# Mutating a minibinder against the antitoxin HicB

The target was the antitoxin HicB from Sanguibacter, or possibly one domain of it: MTLYTADAVRDGRWWLLTVDGVGATQSRSLKDAPDAVRGLVSAMQDVDPSTVEVTIHPQIGTDLLEHVEAARESVVRAARLQADAAAQSRAAARELLSIGLTGKDIATILDVSPQRVSQLLAS

The starting minibinder: MELEKRVKEIAEEYPDFLRVFPSSGIFNFLISAPGVPKVYLRASDSEELDQVLYRIRKVRELQ

In silico complex, binder last:
């Protein structure tokens, strides 16, 4: 597996995709850009496209990029909080079980489904 | 038929730096000009071919 980086620049309704030292191609969307770059690389380097890994770097300007990164950081923080809440729920469920409560009572106390309690205790 | 005719006309118009490779209903275009990176494009319909033409003309402007 070889990793290639493509810079994506908007040109009209299309993206121009440039891979340093290899060449350029295009795609209509960023979602399709990795497949387009794999085609470029496989053609220029005479390799199987399945061995090509691609990272797309959209060139959208510093101000917009900063706003995008702040949004992505917010998603990461939310995922961490969700993981913390799950860990706390597992600990609480185990503690309630240790004092003799049933899974049904634990579900009521934690305000979750009985299936969720089973998941928490199995982990 | 219409796509194939257009592809042939384009290839005849830009013989110096364009090569065309058909494959499984898709046309592949290699644009090679001195001093610029090679450009590899695909087209399977008229909209995609219009974009290929646009790119060819942009490369020609650099010559």
């Amino acid at each position: 597996m070889t990793l290639y980086t493509a810079d994506a620049v908007r040109d009209g309704r299309w993206w121009l995709l440039t891979v340093d030292g290899v060449g350029a191609t295009q795609s209509r969307s960023l979602k399709d850009a990795p497949d387009a770059v794999r085609g470029l690389v496989s053609a220029m380097q005479d390799v199987d496209p399945s061995t090509v890994e691609v990272t797309i770097h959209p060139q959208i300007g510093t101000d917009l990029l900063e706003h995008v990164e702040a949004a992505r950081e917010s998603v990461v923080r939310a995922a961490r909080l969700q993981a913390d809440a799950a860990a706390q729920s597992r600990a609480a469920a185990r503690e309630l079980l240790s004092i003799g409560l049933t899974g049904k009572d634990i579900a009521t106390i934690l305000d979750v489904s009985p299936q969720r309690v089973s998941q928490l205790l199995a982990s | 038929m219409e796509l194939e005719k257009r592809v042939k006309e384009i290839a005849e118009e830009y013989p110096d730096f364009l090569r065309v490779f058909p494959s499984s209903g898709i046309f592949n275009f290699l644009i090679s000009a001195p001093g610029v990176p090679k450009v590899y494009l695909r087209a399977s319909d008229s909209e995609e071919l219009d974009q290929v033409l646009y790119r060819i003309r942009k490369v020609r402007e650099l010559q």

All structures here were computed, and the binding outcomes are predictions from those models rather than measurements.

1. The first variant combined S23E, K38P, R42V and R55I. Binder S23 had no steady contact, and R42 grazed target G39. K38 hydrogen-bonded backbone to backbone with target A24 and lay against M44, while R55 formed a salt bridge with target D11 and rested on L16. These mutations were expected to lower affinity sharply, and no reliable complex emerged. Proline lacks a backbone NH and isoleucine lacks charge, so either anchor could have suffered.

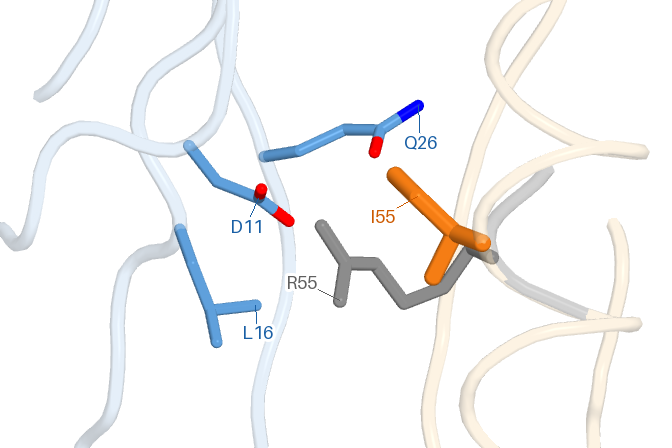
R55I overlaid on the earlier pose near D11, L16 and Q26, with the old side chain gray, the new one orange and target residues blue. Here and below, any dashes link polar atoms that lie close in one sampled model; the text follows the consensus of the predictions, so the two can differ.

2. L41H and R55P changed the strand leucine that lay against target T25 and Q26, and the arginine paired with D11. The short version: much worse predicted binding. The binder could not be placed confidently. Proline would remove the salt bridge and probably distort the second helix, though the histidine may have contributed.

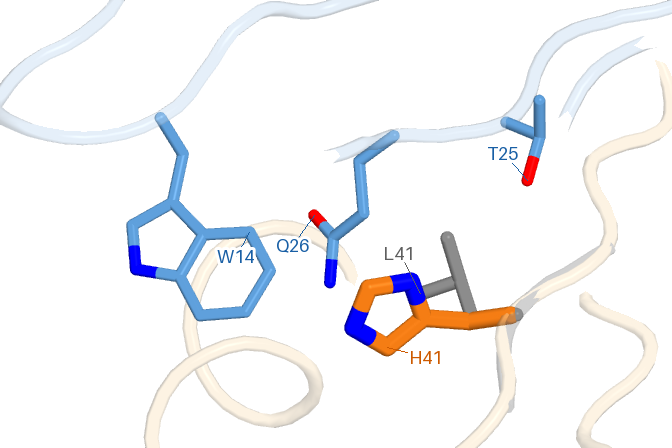
L41H overlaid on the earlier pose near target W14, T25 and Q26.

3. Next came V39A, V52I and Y54F. Binder V39 packed against target A24, V52 brushed Q26, and Y54 both touched and hydrogen-bonded to D11. With these introduced, predicted affinity fell steeply, leaving no dependable pose. Less packing from alanine and the loss of the tyrosine hydroxyl were both plausible causes.

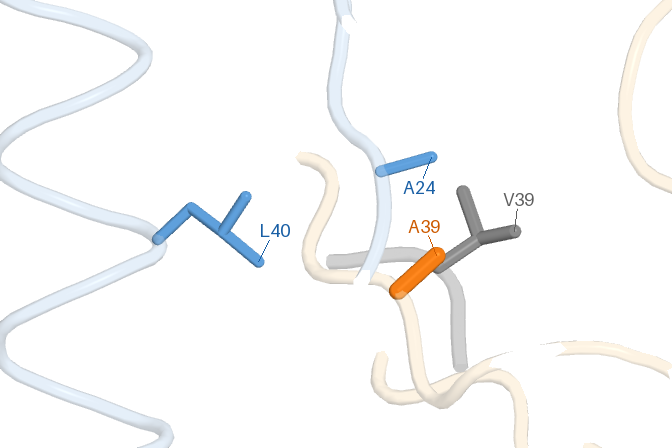
V39A overlaid on the earlier pose near target A24 and L40.

4. Q51H, V52I and R55M all lay on the second helix. Q51 packed against and hydrogen-bonded to target W14 and Q26, V52 skimmed Q26, and R55 bridged to D11. The trio was expected to weaken binding greatly. The model found no convincing arrangement, perhaps because two polar anchors were altered together.

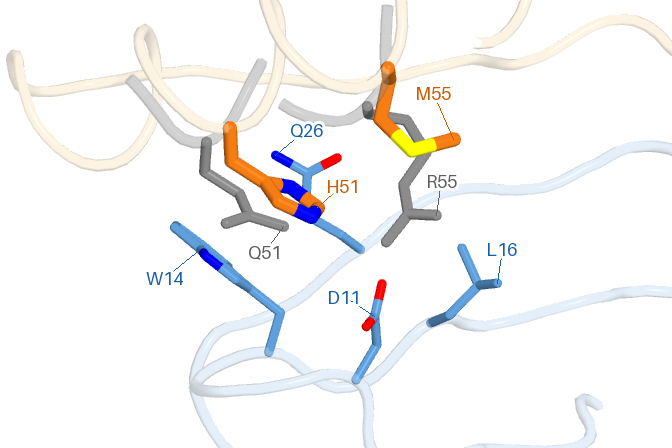
Q51H and R55M near target D11, W14, L16 and Q26.

5. K38H, E48D and R55F replaced the lysine on target A24 and M44, a glutamate grazing W14, and the arginine at D11. In short, binding was predicted to be much weaker, with the pose uncertain. Phenylalanine might still cover target L16, but could not pair with the aspartate.

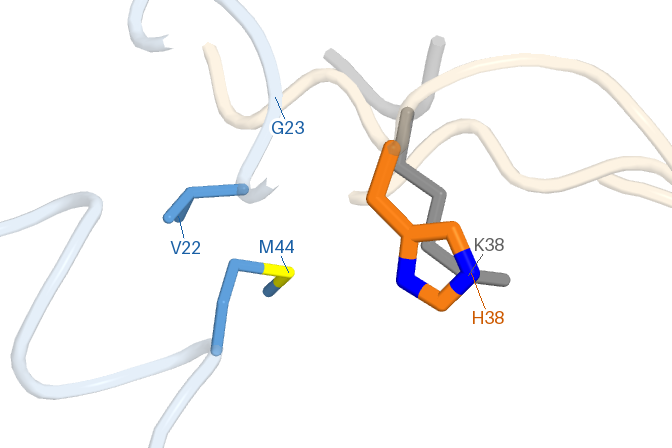
K38H near target V22, G23 and M44.

6. P37R changed a loop proline that just reached target G23, and L41D the leucine against T25 and Q26. With both in place, computed affinity dropped heavily and no trustworthy complex formed. Aspartate suits strands poorly and is costly to bury, which could explain it, although losing the proline may also have loosened the loop.

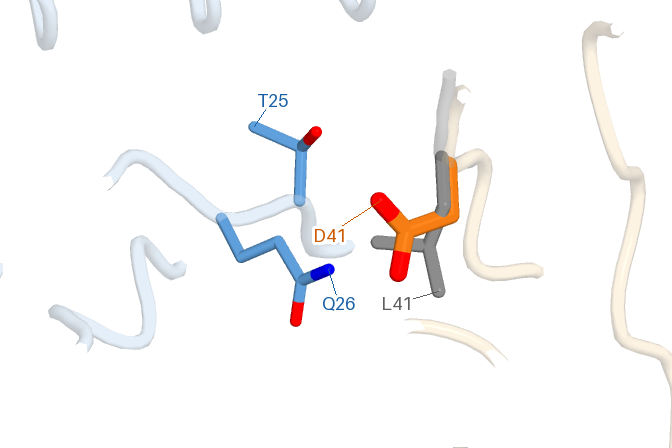
L41D overlaid on the earlier pose near target T25 and Q26.

7. This variant carried K38E, R42Y, E47Y and V52I. Binder K38 met target A24 and M44, E47 formed a salt bridge with R28, and R42 and V52 made only glancing contacts. The set was expected to reduce affinity severely, and the docking was unresolved. Tyrosine could not keep the R28 ion pair, but the charge reversal at 38 was also suspect.

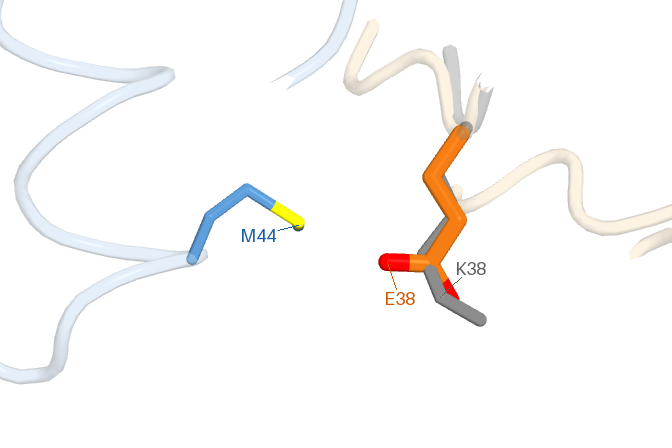
K38E overlaid on the earlier pose near target M44.

8. L41H returned alongside R55F, again changing the contacts with target T25 and Q26 and with D11 and L16. In brief, modelled binding was far worse, with no credible pose. Even without a proline in the helix the pair fared badly, suggesting that the original leucine, the arginine or both mattered.

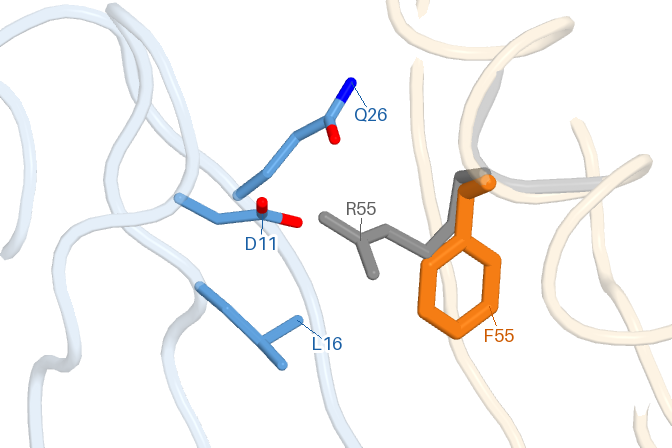
R55F overlaid on the earlier pose near target D11, L16 and Q26.

9. K38N and R55Q put neutral polar side chains in place of the lysine on target A24 and M44 and the arginine on D11 and L16. Predicted affinity fell, though less drastically, and the starting sequence remained the working design. N38 kept the backbone bond to A24 but lost M44, while Q55 only brushed D11, L16 and Q26. The longer originals probably supplied useful reach and, at 55, charge.

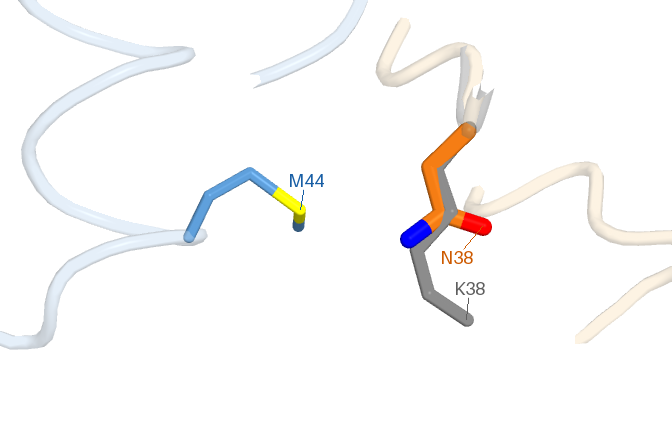
K38N near target M44.

10. P22F and I31A changed strand residues with no steady target contact, and Q51R changed the glutamine on target W14 and Q26. Together they were expected to raise affinity, and this became the working design. R51 kept the packing on both residues and the hydrogen bond to Q26, and added a salt bridge with D11. Binder R55 gained hydrogen bonds to Q26 and the T25 backbone, while Y54 let go of D11 and Y40 of M44. Arginine's reach and charge offered a likely explanation, though the other two mutations may have helped through the fold.

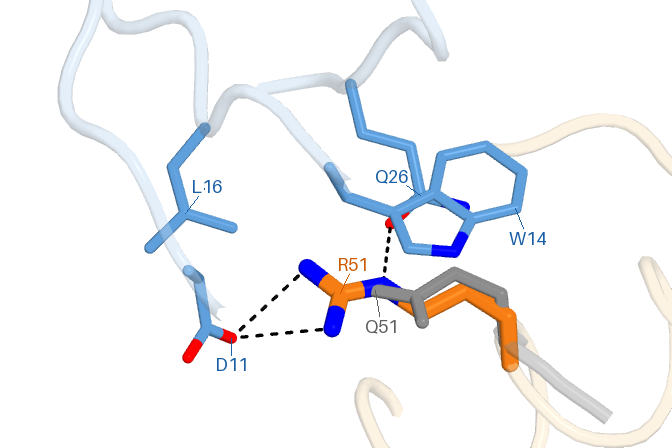
Q51R near target D11, W14, L16 and Q26.

11. K38H, Y40V and R51K were made on that background. Binder K38 met target A24 and M44, and R51 engaged D11, W14 and Q26. Y40 hydrogen-bonded through its backbone to A24 and T25 and covered G39, L40 and A43 on the target helix. The short version: much worse computed binding, with no settled pose. Valine probably covered too little of the helix, and lysine offers fewer hydrogen bonds than arginine.

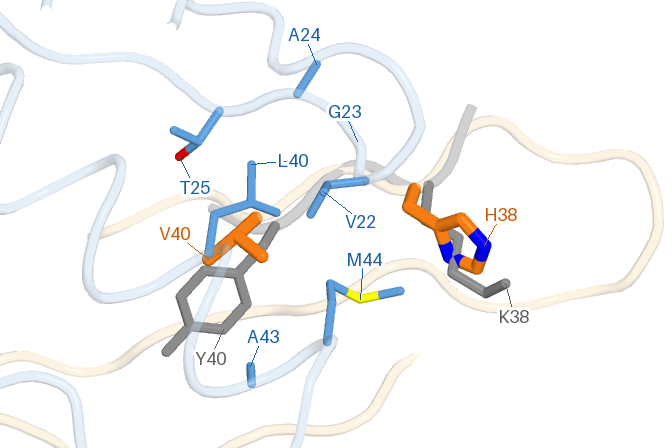
Y40V and K38H near target A24, T25, L40, A43 and M44.

12. K5R, F27Y, E61A and L62K all changed residues without steady target contact. With them introduced, modelled affinity held roughly steady, and they were not kept. The replacements made no lasting contacts either, which probably explained the indifference.

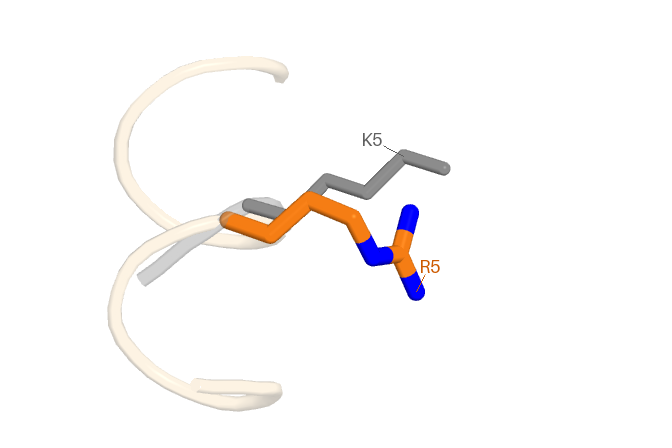
K5R, with no target residue close enough to draw.

13. L30Q, E48P, R51Q and R55K came next. Binder L30 lay on target M44, E48 grazed W14 and R28, R51 held D11, W14 and Q26, and R55 met L16, T25 and Q26. The combination was expected to cut affinity sharply, and no reliable pose resulted. Replacing both arginines probably dismantled their polar network, with a helical proline and a polar residue against M44 as further liabilities.

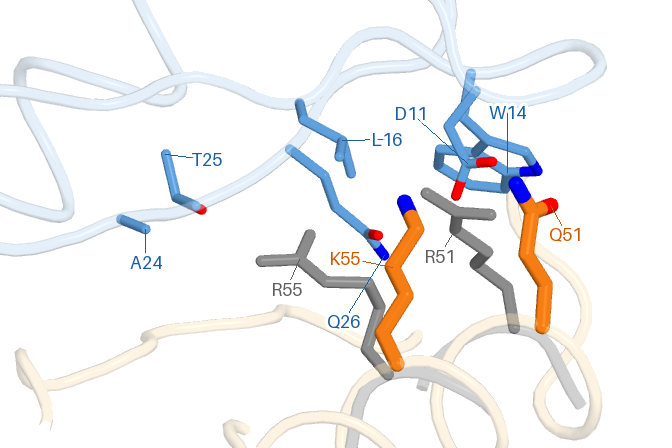
R51Q and R55K overlaid on the earlier pose near target D11, W14, T25 and Q26.

14. K38R, Y40W, E47A and E48K altered the two residues bonded to target A24, the partner of R28, and a glutamate skimming W14 and R28. Put briefly, predicted binding was far weaker, with the placement uncertain. Tryptophan may have crowded the target helix, and trading two acids for alanine and lysine would disfavor the approach to R28.

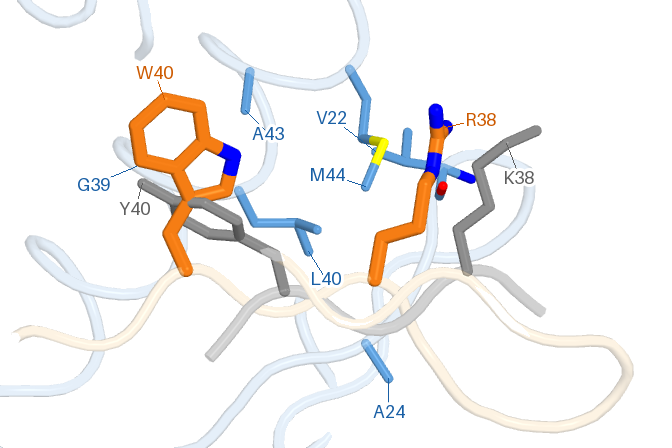
Y40W and K38R overlaid on the earlier pose near target A24, G39, L40, A43 and M44.

15. P37E, K38I, R42I and R55H followed. Binder P37 brushed target G23, R42 brushed D35 and A36, K38 met A24 and M44, and R55 met L16, T25 and Q26. With these introduced, predicted affinity plunged and no convincing complex remained. Three basic residues were removed and an acid added, plausibly a poor match for the target's aspartates.

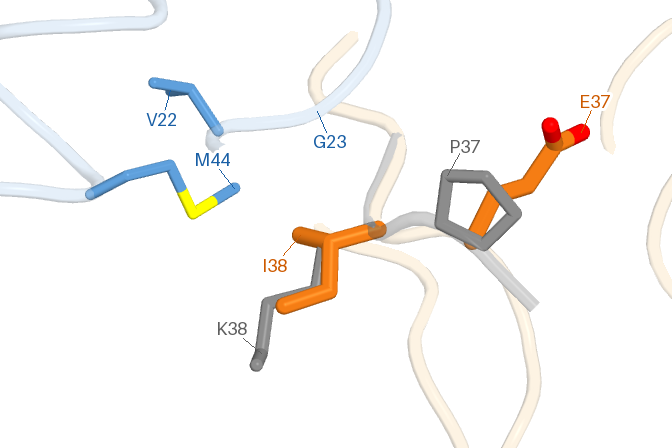
K38I and P37E overlaid on the earlier pose near target V22, G23 and M44.

16. F21Y and N28H changed strand residues that had no steady contact with the target. The pair was expected to raise affinity and became the working design. Neither new residue made a lasting contact. Binder R42 settled against target A36, while L30 slipped off M44 and L41 off T25. These shifts did not clearly explain the gain.

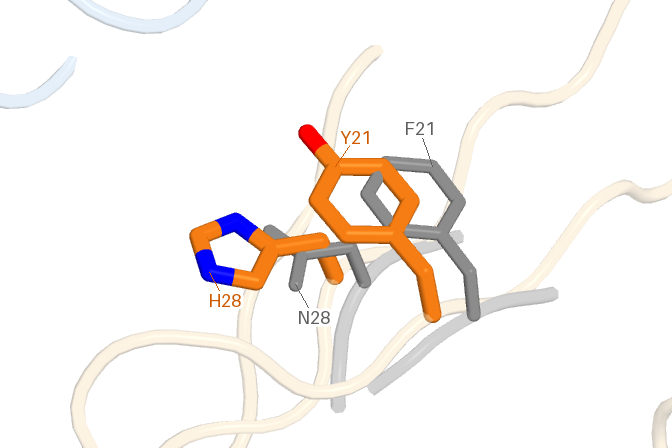
F21Y and N28H, with no target residue close enough to draw.

17. P15S, S23E, L30I and L62K changed three residues without steady contacts and L30, which by now only grazed target A43 and M44. The short version: better predicted binding, and all four were kept. I30 packed against both A43 and M44, although binder V39 lost its contact with A24. The branched isoleucine suits a strand and probably fitted this nonpolar patch better, but it was never tested alone.

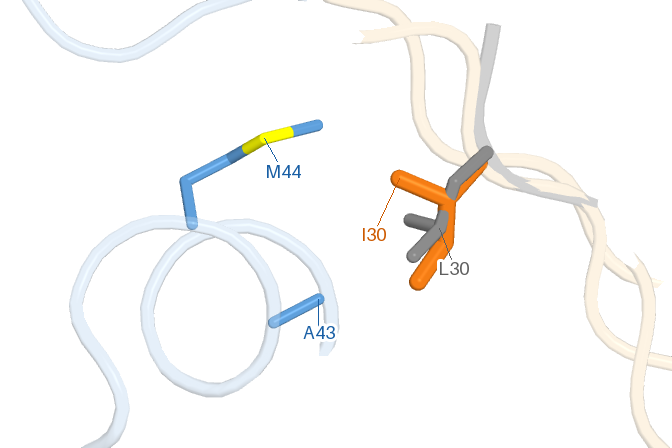
L30I near target A43 and M44.

The best design combined the mutations of variants 10, 16 and 17. It had a confidently modelled interface and was predicted to bind far better than the start.

Its sequence: MELEKRVKEIAEEYSDFLRVYFESGIFHFIASAPGVPKVYLRASDSEELDRVLYRIRKVREKQ

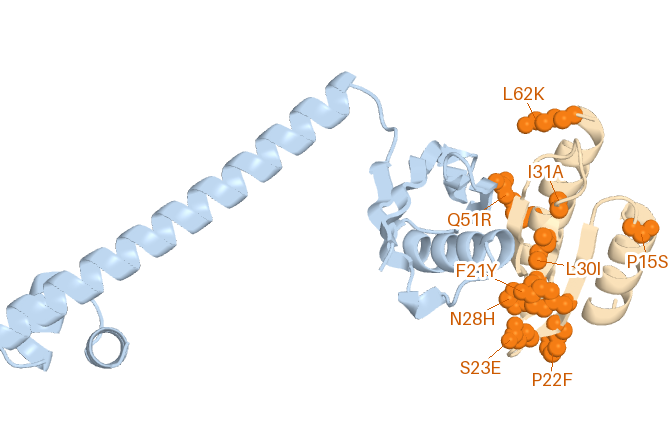
The final complex, with the target pale blue, the binder pale orange and side chains that differ from the start as orange spheres.

The predictions favored a binder that pairs with the target's strand, through backbone bonds from K38 and Y40 to target A24 and from Y40 to T25. Alongside, they favored nonpolar packing on the target helix: tyrosine at binder position 40 over G39 and L40, isoleucine at 30 on A43 and M44, and the long lysine at 38 on M44. Binder L41 supplied packing against target Q26.

They also favored complementary charges, with binder R51 at target D11, R42 at D35 and E47 at R28. Long arginines suited positions 51 and 55, where both hydrogen-bonded to target Q26 while lying against W14 and L16 respectively.

Every variant that replaced binder K38, Y40, L41, E47 or R55 was predicted to bind worse, as were those adding proline at the interface. Since mutations always came in groups, these were cautions about combinations rather than proof for any one position. Changes away from the interface appeared the safer ones.